# Substitutions in a nanobody against a Haladaptatus ABM domain-containing protein

Target, an ABM domain-containing protein from Haladaptatus: MSEVVLVRQQLRPRKTEKLREWCAELEAREDEVMETLDNERVFTEARFLRSSEDGDFLFTFMEADDIEATKEAVEASEFDIDDDHAEVMDDVLVSGSTELLTPLDYFSNSARM

Starting nanobody, numbered sequentially rather than by an antibody scheme: EVQLVESGGGLVQAGGSLGLSCSASGLTDIATESGWYRQAPGKQREFVARIDYLGRKIYADTVKGRFTISRDNAKNTVYLQMNSLKPEDTAVYYCSSELNGDSEYWGQGTLVTVSS

The two are predicted to dock like this:
Amino acid sequence: MSEVVLVRQQLRPRKTEKLREWCAELEAREDEVMETLDNERVFTEARFLRSSEDGDFLFTFMEADDIEATKEAVEASEFDIDDDHAEVMDDVLVSGSTELLTPLDYFSNSARM
Amino acid sequence: EVQLVESGGGLVQAGGSLGLSCSASGLTDIATESGWYRQAPGKQREFVARIDYLGRKIYADTVKGRFTISRDNAKNTVYLQMNSLKPEDTAVYYCSSELNGDSEYWGQGTLVTVSS
Repeated sequence: MSEVVLVRQQLRPRKTEKLREWCAELEAREDEVMETLDNERVFTEARFLRSSEDGDFLFTFMEADDIEATKEAVEASEFDIDDDHAEVMDDVLVSGSTELLTPLDYFSNSARM
Repeated sequence: EVQLVESGGGLVQAGGSLGLSCSASGLTDIATESGWYRQAPGKQREFVARIDYLGRKIYADTVKGRFTISRDNAKNTVYLQMNSLKPEDTAVYYCSSELNGDSEYWGQGTLVTVSS
């Protein structure tokens, strides 16, 4: 059974467009992204933006084989794209705003192609 | 209740290496971010390194390539391996940790002196 994580982080003022641009770049570099997901044993990764009067928030969903193995792989990563990602996130996110949400349930229908 | 305790500081010659550790006790949740900062005499505290909940690492430009942050979640311990030390690395090194949505916690610091 795979494991899931949902994380909520707050964006710094005026940094939302930089985040959008970075996500577009990740899509353009999909082959590199897939290499890192394979190394991390991550099956699905998705990012969501929520805009509100109190600020913008980034939600990241991740489905992995073994989250502890994922953390070890990320920590040991030597991929350039992971370095780029860490630098962008450091620039656009409010330090200390990371909140891991509690998973309640998770279903993955094997009928998906 | 939550306490962070740094250890591993000391005197080392320029070009040498030193490993710092930061042990956390009293935690009621996991750390979502941990980091190292330093303060030299007469200077403001400056960022050194940070590791997030997934293990992504960020370093200050002045230490990149020489210092490595790591952690052992089972031991609630964060490490800073410092290589190729320079006299300008002399400072009190502080660790910090943030719990999921909670306040940021700080240790009391450990002195690192790099002699020329």

Every structure and outcome here is a computed prediction, not a laboratory measurement.

## Step 1: I30E and R56Y

In the I30E/R56Y variant, the predicted interaction with the target was strengthened. In CDR1, Ile30 had made no lasting contact, whereas Glu30 formed a salt bridge with target Lys71, despite lying near the target's negative Glu68. In CDR2, Tyr56 kept arginine's contacts with target His85 and Ala86 and added Val74 and Asp82. Either the charge pair or the ring's broader packing could explain the gain. This variant became the parent sequence.

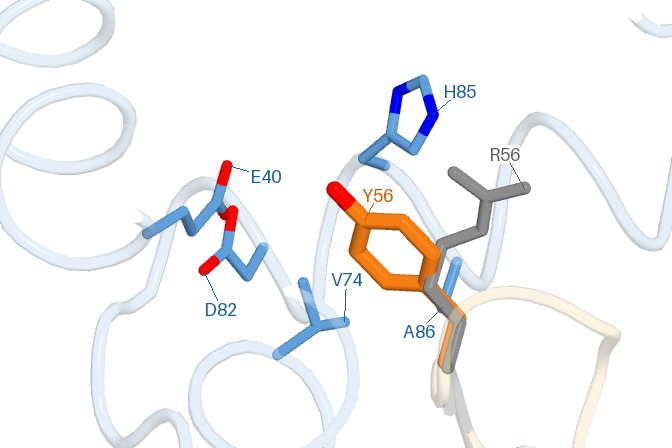
R56Y, with the old side chain gray, the new one orange, and target residues including Val74, Asp82, His85 and Ala86 blue. Dashes in these pictures mark polar contacts in a single prediction; only those that persist from model to model count as bonds in the text.

## Step 2: I58V

The I58V change was neutral for predicted binding. One carbon smaller, valine still rested against target Ala86 and Asp90 but no longer reached Glu87, suggesting that this CDR2 contact was dispensable. The parent sequence kept isoleucine.

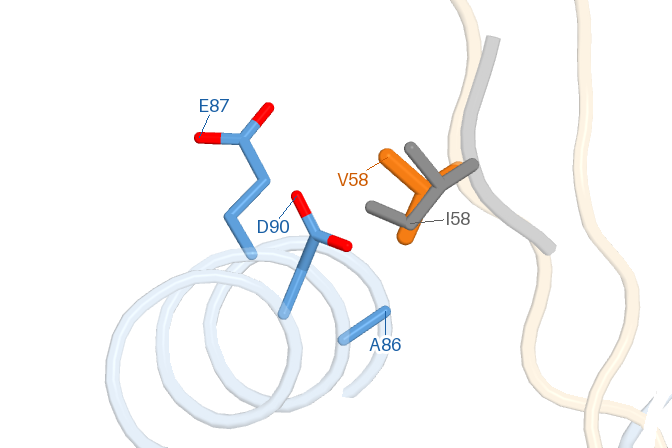
I58V beside target Ala86, Glu87 and Asp90.

## Step 3: G55I and Y56H

For the G55I/Y56H variant, modelled affinity held about steady. Gly55 had only grazed target Lys71, Val74 and Glu75, and isoleucine packed against them. The binder shifted, and His56 left tyrosine's partners for target Met89 and Leu93, while binder Glu33 gained hydrogen bonds to the backbone of target Ser97 and Thr98. New contacts may have offset lost ones. Neither substitution was kept.

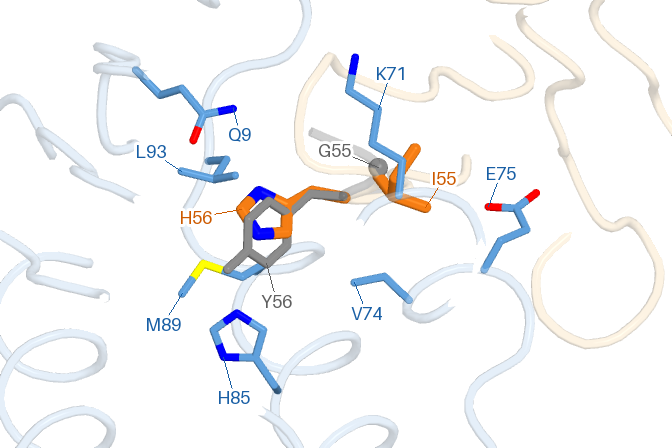
Y56H and G55I near target Lys71, Val74, Glu75, Met89 and Leu93, with the old binder laid onto the new pose.

## Step 4: L54M, I58V and D102G

Following L54M, I58V and D102G, predicted binding was enhanced. In CDR2, Leu54 had touched target Met62 and Val74; the longer, more flexible methionine touched Met62 and Thr70. Binder Asn73 also gained a hydrogen bond to target Glu68. Val58 behaved as it had alone, and CDR3 position 102 had no stable contact before or after. Met54 was thus a plausible contributor, but its effect was not isolated. All three entered the parent sequence.

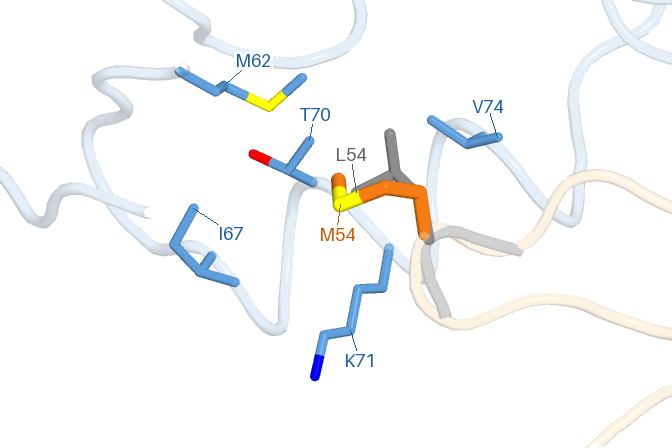
L54M among target Met62, Ile67, Thr70, Lys71 and Val74.

## Step 5: R50K and Y53H

Predicted affinity for the R50K/Y53H variant stayed about the same. Lys50 preserved arginine's salt bridge to target Asp90. His53 kept tyrosine's contact with target Leu100 and traded Lys71 for Val7 and Thr98. Retaining a positive charge and a flat ring may have made these CDR2 substitutions tolerable. Neither was adopted.

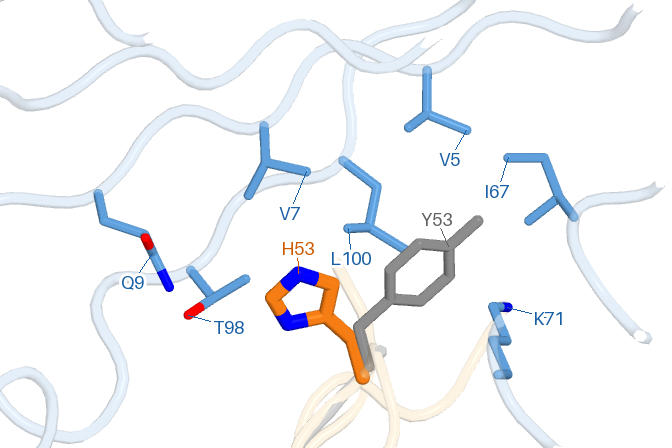
Y53H near target Val7, Lys71, Thr98 and Leu100.

## Step 6: M54D

With M54D, predicted binding worsened sharply. Methionine had lain against target Met62 and Thr70, but the aspartate variant could not be placed reliably. Burying a charge means stripping away its water, a cost this largely nonpolar patch probably could not repay. Met54 stayed.

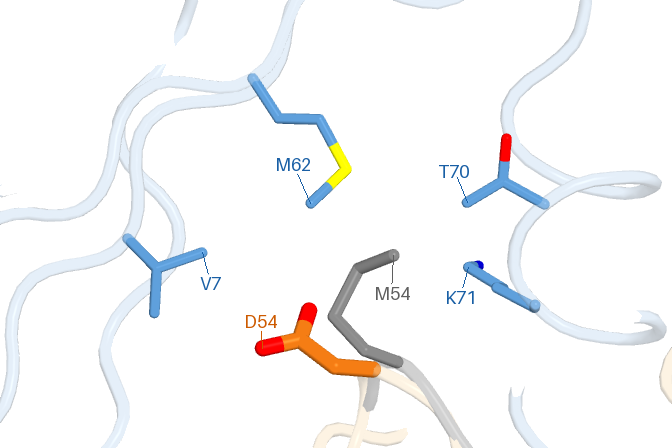
M54D near target Met62 and Thr70, with the variant laid onto the earlier design's pose.

## Step 7: T32G, Y53L and Y56E

In the T32G/Y53L/Y56E variant, the modelled interaction was greatly weakened. Thr32 had touched target Thr98 and Leu100, Tyr53 had touched Lys71 and Leu100, and Tyr56 had covered the patch around His85. No dependable pose emerged. Losing two rings and putting a negative charge near target Asp82 were possible causes, though inseparable here. The parent sequence was unchanged.

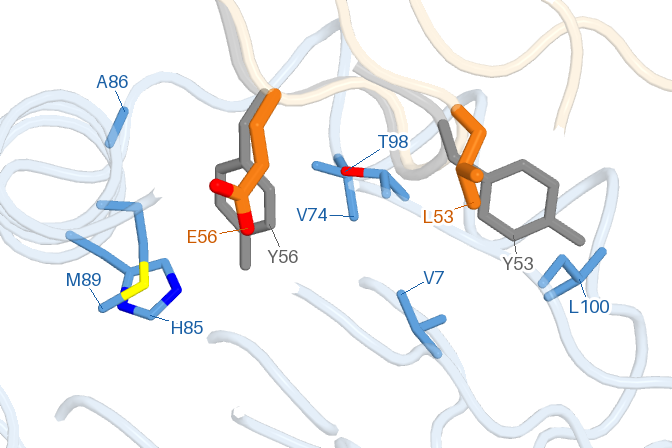
Y56E and Y53L with target Val7, Val74, His85, Ala86 and Leu100.

## Step 8: G55K, Y56F and V58K

Together, G55K, Y56F and V58K hurt predicted binding badly. Where glycine had scarcely made contact, Lys55 formed salt bridges with target Glu72 and Glu75. Lys58 gave up valine's contact with target Ala86 but bridged to Asp90, and Phe56 kept tyrosine's partners. However, target Glu75 lost its packing with binder Ile51 and its backbone hydrogen bond with binder Lys57. The contacts did not clearly explain so large a drop, and extra salt bridges evidently guaranteed nothing. The variant was dropped.

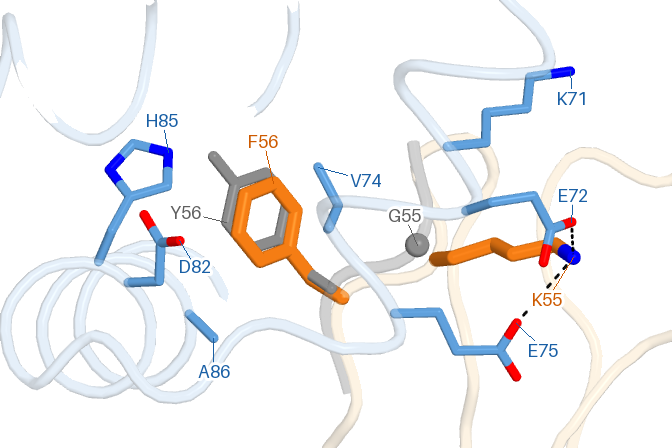
Y56F and G55K near target Glu72, Val74, Glu75, Asp82 and His85.

## Step 9: E33H and V58R

For the E33H/V58R variant, computed affinity declined. Glu33 had only brushed target Ser95 and Gly96, and His33 merely brushed Thr98. Arg58 kept valine's partners, reached target Glu87 and formed a salt bridge with Asp90, but binder Lys64 lost its bridge to Glu87. Arginine may have disturbed that neighboring pair, although histidine could also have mattered. Neither was kept.

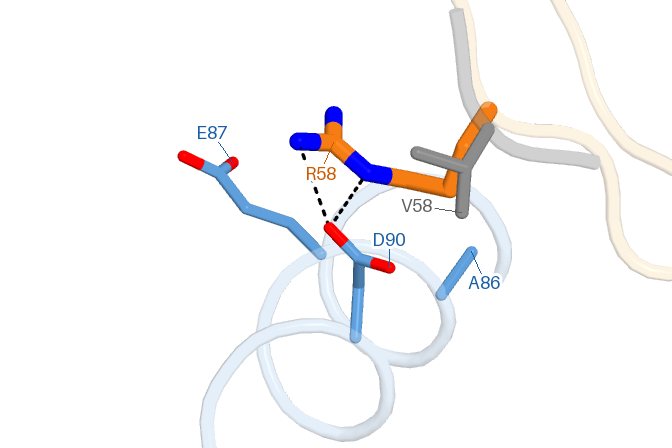
V58R beside target Ala86, Glu87 and Asp90.

## Step 10: E33D, G55E and N100L

Following E33D, G55E and N100L, predicted binding was much reduced. The shorter Asp33 lost glutamate's light contact. Glu55 pressed against target Lys71 and Glu75, bringing acid near acid. In CDR3, Asn100 had hydrogen-bonded to the backbone of target Leu100, which a leucine side chain cannot do, and its replacement only skimmed that loop. Any of these could have contributed, and none was retained.

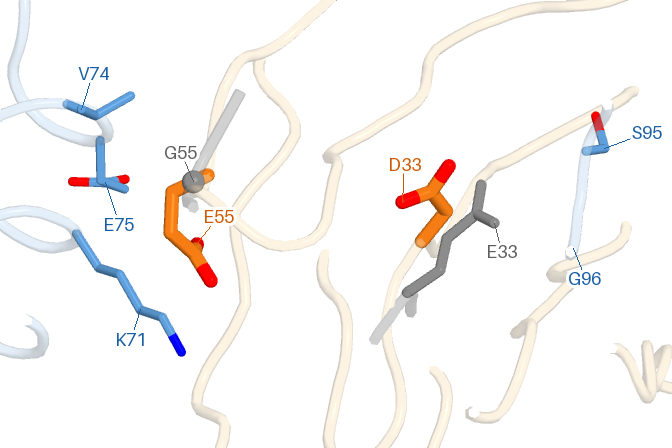
G55E and E33D with target Lys71, Val74, Glu75, Ser95 and Gly96.

## Step 11: V58D

Predicted affinity for the V58D variant went down. Aspartate lost valine's contact with target Ala86 and sat close to Asp90, where the like charges probably repelled. The salt bridge from binder Lys64 to target Glu87 also disappeared. Val58 stayed.

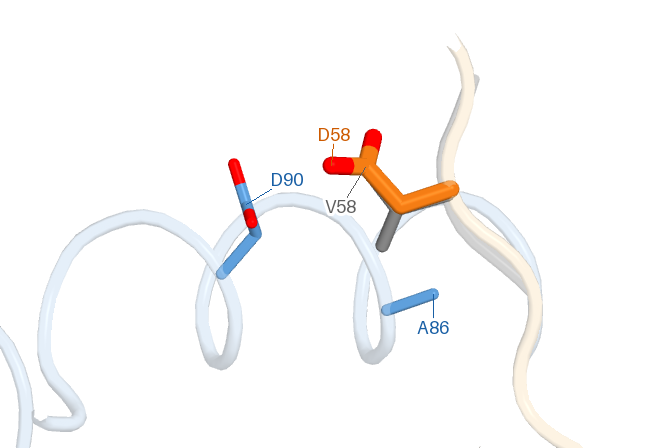
V58D beside target Ala86 and Asp90.

## Step 12: N100F

With N100F, modelled binding worsened. Phenylalanine lay against target Glu99 and Leu100 but lacked asparagine's hydrogen bond to the backbone there. As step 10 had hinted, this loop seemed to favor a polar partner over nonpolar bulk, though contacts elsewhere also rearranged. The parent sequence kept Asn100.

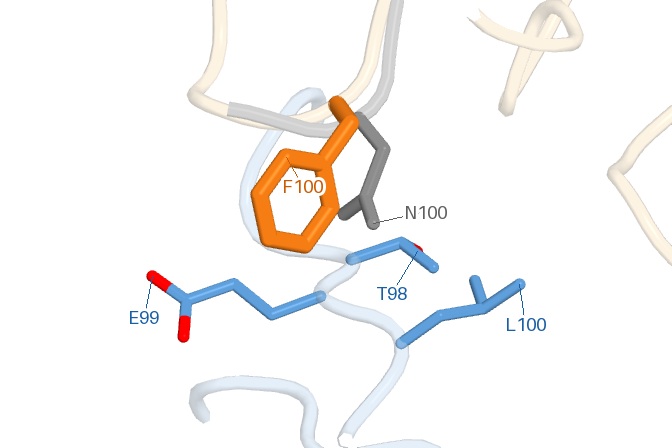
N100F beside target Thr98, Glu99 and Leu100.

## Step 13: I51R, Y53R and Y56K

In the I51R/Y53R/Y56K variant, the predicted interaction was severely weakened. Ile51 had leaned on target Glu75, and the tyrosines on patches including Leu100 and Val74. The variant had no trustworthy pose from which to read contacts. Although the site is rich in acids, flexible positive side chains apparently could not replace this packing. All three were discarded.

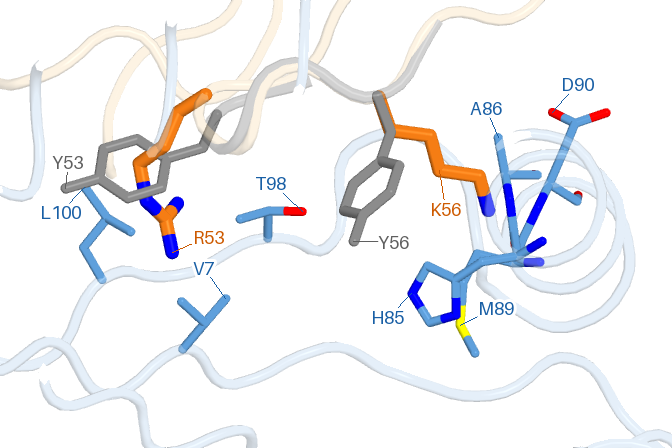
Y56K and Y53R near target Val7, His85, Ala86 and Leu100, with the variant laid onto the earlier design's pose.

## Step 14: Y56L

The Y56L change hurt predicted binding. Leucine retained target Val74 and His85 but lost Asp82 and Ala86. Hydrophobicity alone therefore seemed insufficient, and tyrosine's reach across these helical residues probably mattered. Tyr56 stayed.

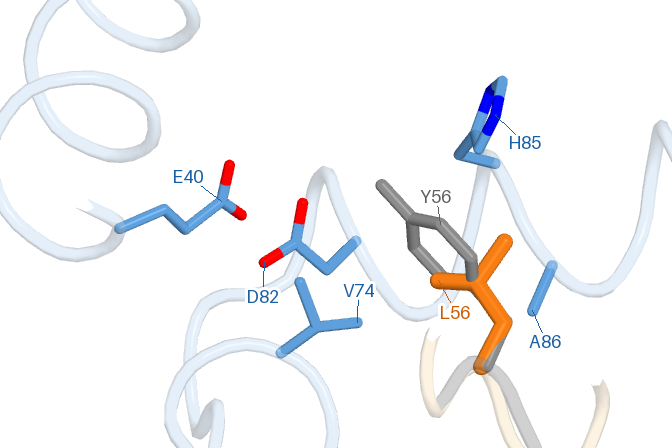
Y56L among target Val74, Asp82, His85 and Ala86.

## Step 15: E98Y

For the E98Y variant, computed affinity improved. In CDR3, Glu98 had touched only target Gly96, while tyrosine covered Ser95 too. Glycine leaves the backbone exposed, which may have offered the ring a flat resting place. Hydrogen bonds also appeared from binder Glu33 to the Gly96 backbone and from binder Tyr53 to target Lys71. E98Y joined the parent sequence.

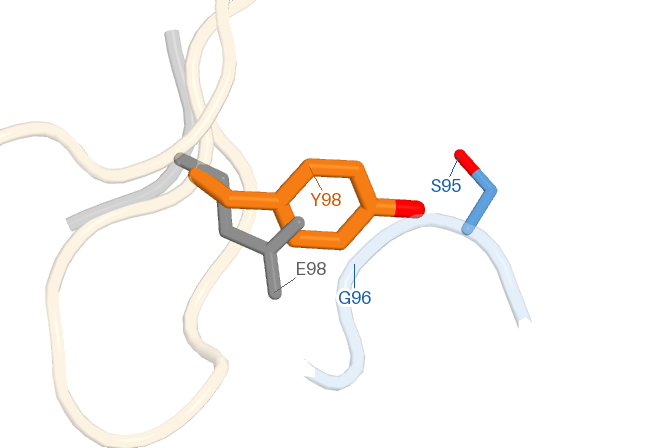
E98Y beside target Ser95 and Gly96.

## Step 16: R50N and Y53M

Following R50N and Y53M, predicted binding was essentially unaltered. Asn50 lost arginine's salt bridge to target Asp90. Met53 retained target Leu100 but lost tyrosine's contacts with Val7 and Lys71, including the hydrogen bond. The contacts did not explain why these losses cost so little. Neither substitution was adopted.

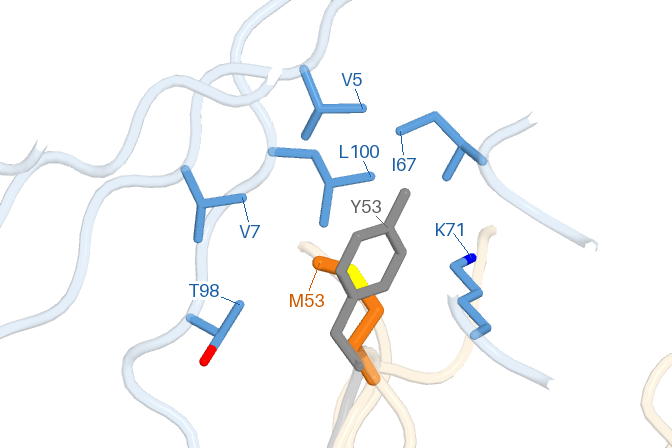
Y53M near target Val7, Lys71 and Leu100.

## Step 17: Y56V

Predicted affinity for the Y56V variant went down. Valine reached only target Ala86, losing Val74, Asp82 and His85. Like leucine, it was probably too short to span the patch. The parent sequence kept Tyr56.

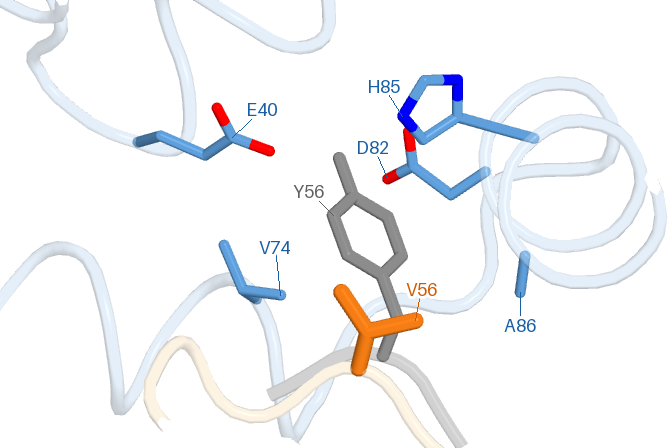
Y56V among target Val74, Asp82, His85 and Ala86.

## The resulting design and what the target wants

The best design came from step 15 and carried I30E, L54M, R56Y, I58V, E98Y and D102G. Its predicted binding was far better than the starting nanobody's, and its interface was modelled with confidence.

Final sequence: EVQLVESGGGLVQAGGSLGLSCSASGLTDEATESGWYRQAPGKQREFVARIDYMGYKVYADTVKGRFTISRDNAKNTVYLQMNSLKPEDTAVYYCSSYLNGGSEYWGQGTLVTVSS

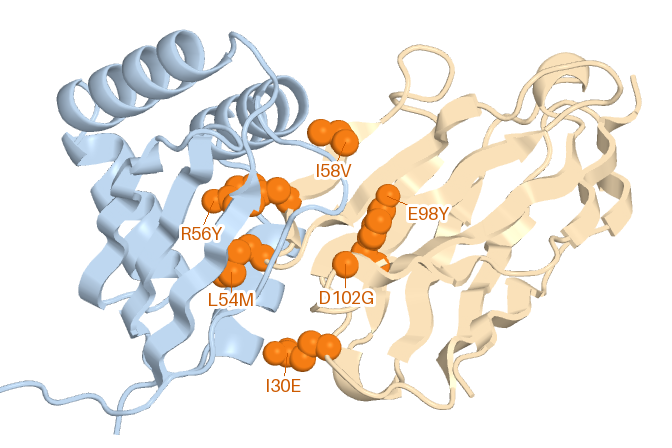
The whole final complex, with the target pale blue, the binder pale orange and side chains that differ from the start as orange spheres.

The predictions favored a binder whose CDR2 packed against the target's helices. That meant a nonpolar side chain such as methionine at 54, tyrosine at 56 spanning target Val74, Asp82, His85 and Ala86, and valine or isoleucine at 58. Along the target loop from Ser95 to Leu100, they favored tyrosine at binder position 98 and hydrogen-bonding asparagine at 100. Binder Glu30 paired with target Lys71, though its benefit was never isolated. Binder positions 50 and 53 tolerated some paired substitutions.

The predictions disfavored aspartate at binder position 54 or 58, smaller aliphatic residues at 56, and phenylalanine at 100. Every combination that added charged residues within binder positions 51 to 58 also fared worse, even when salt bridges formed. Despite the site's many acids, well-fitted packing and backbone hydrogen bonds appeared to serve it better than added positive charge.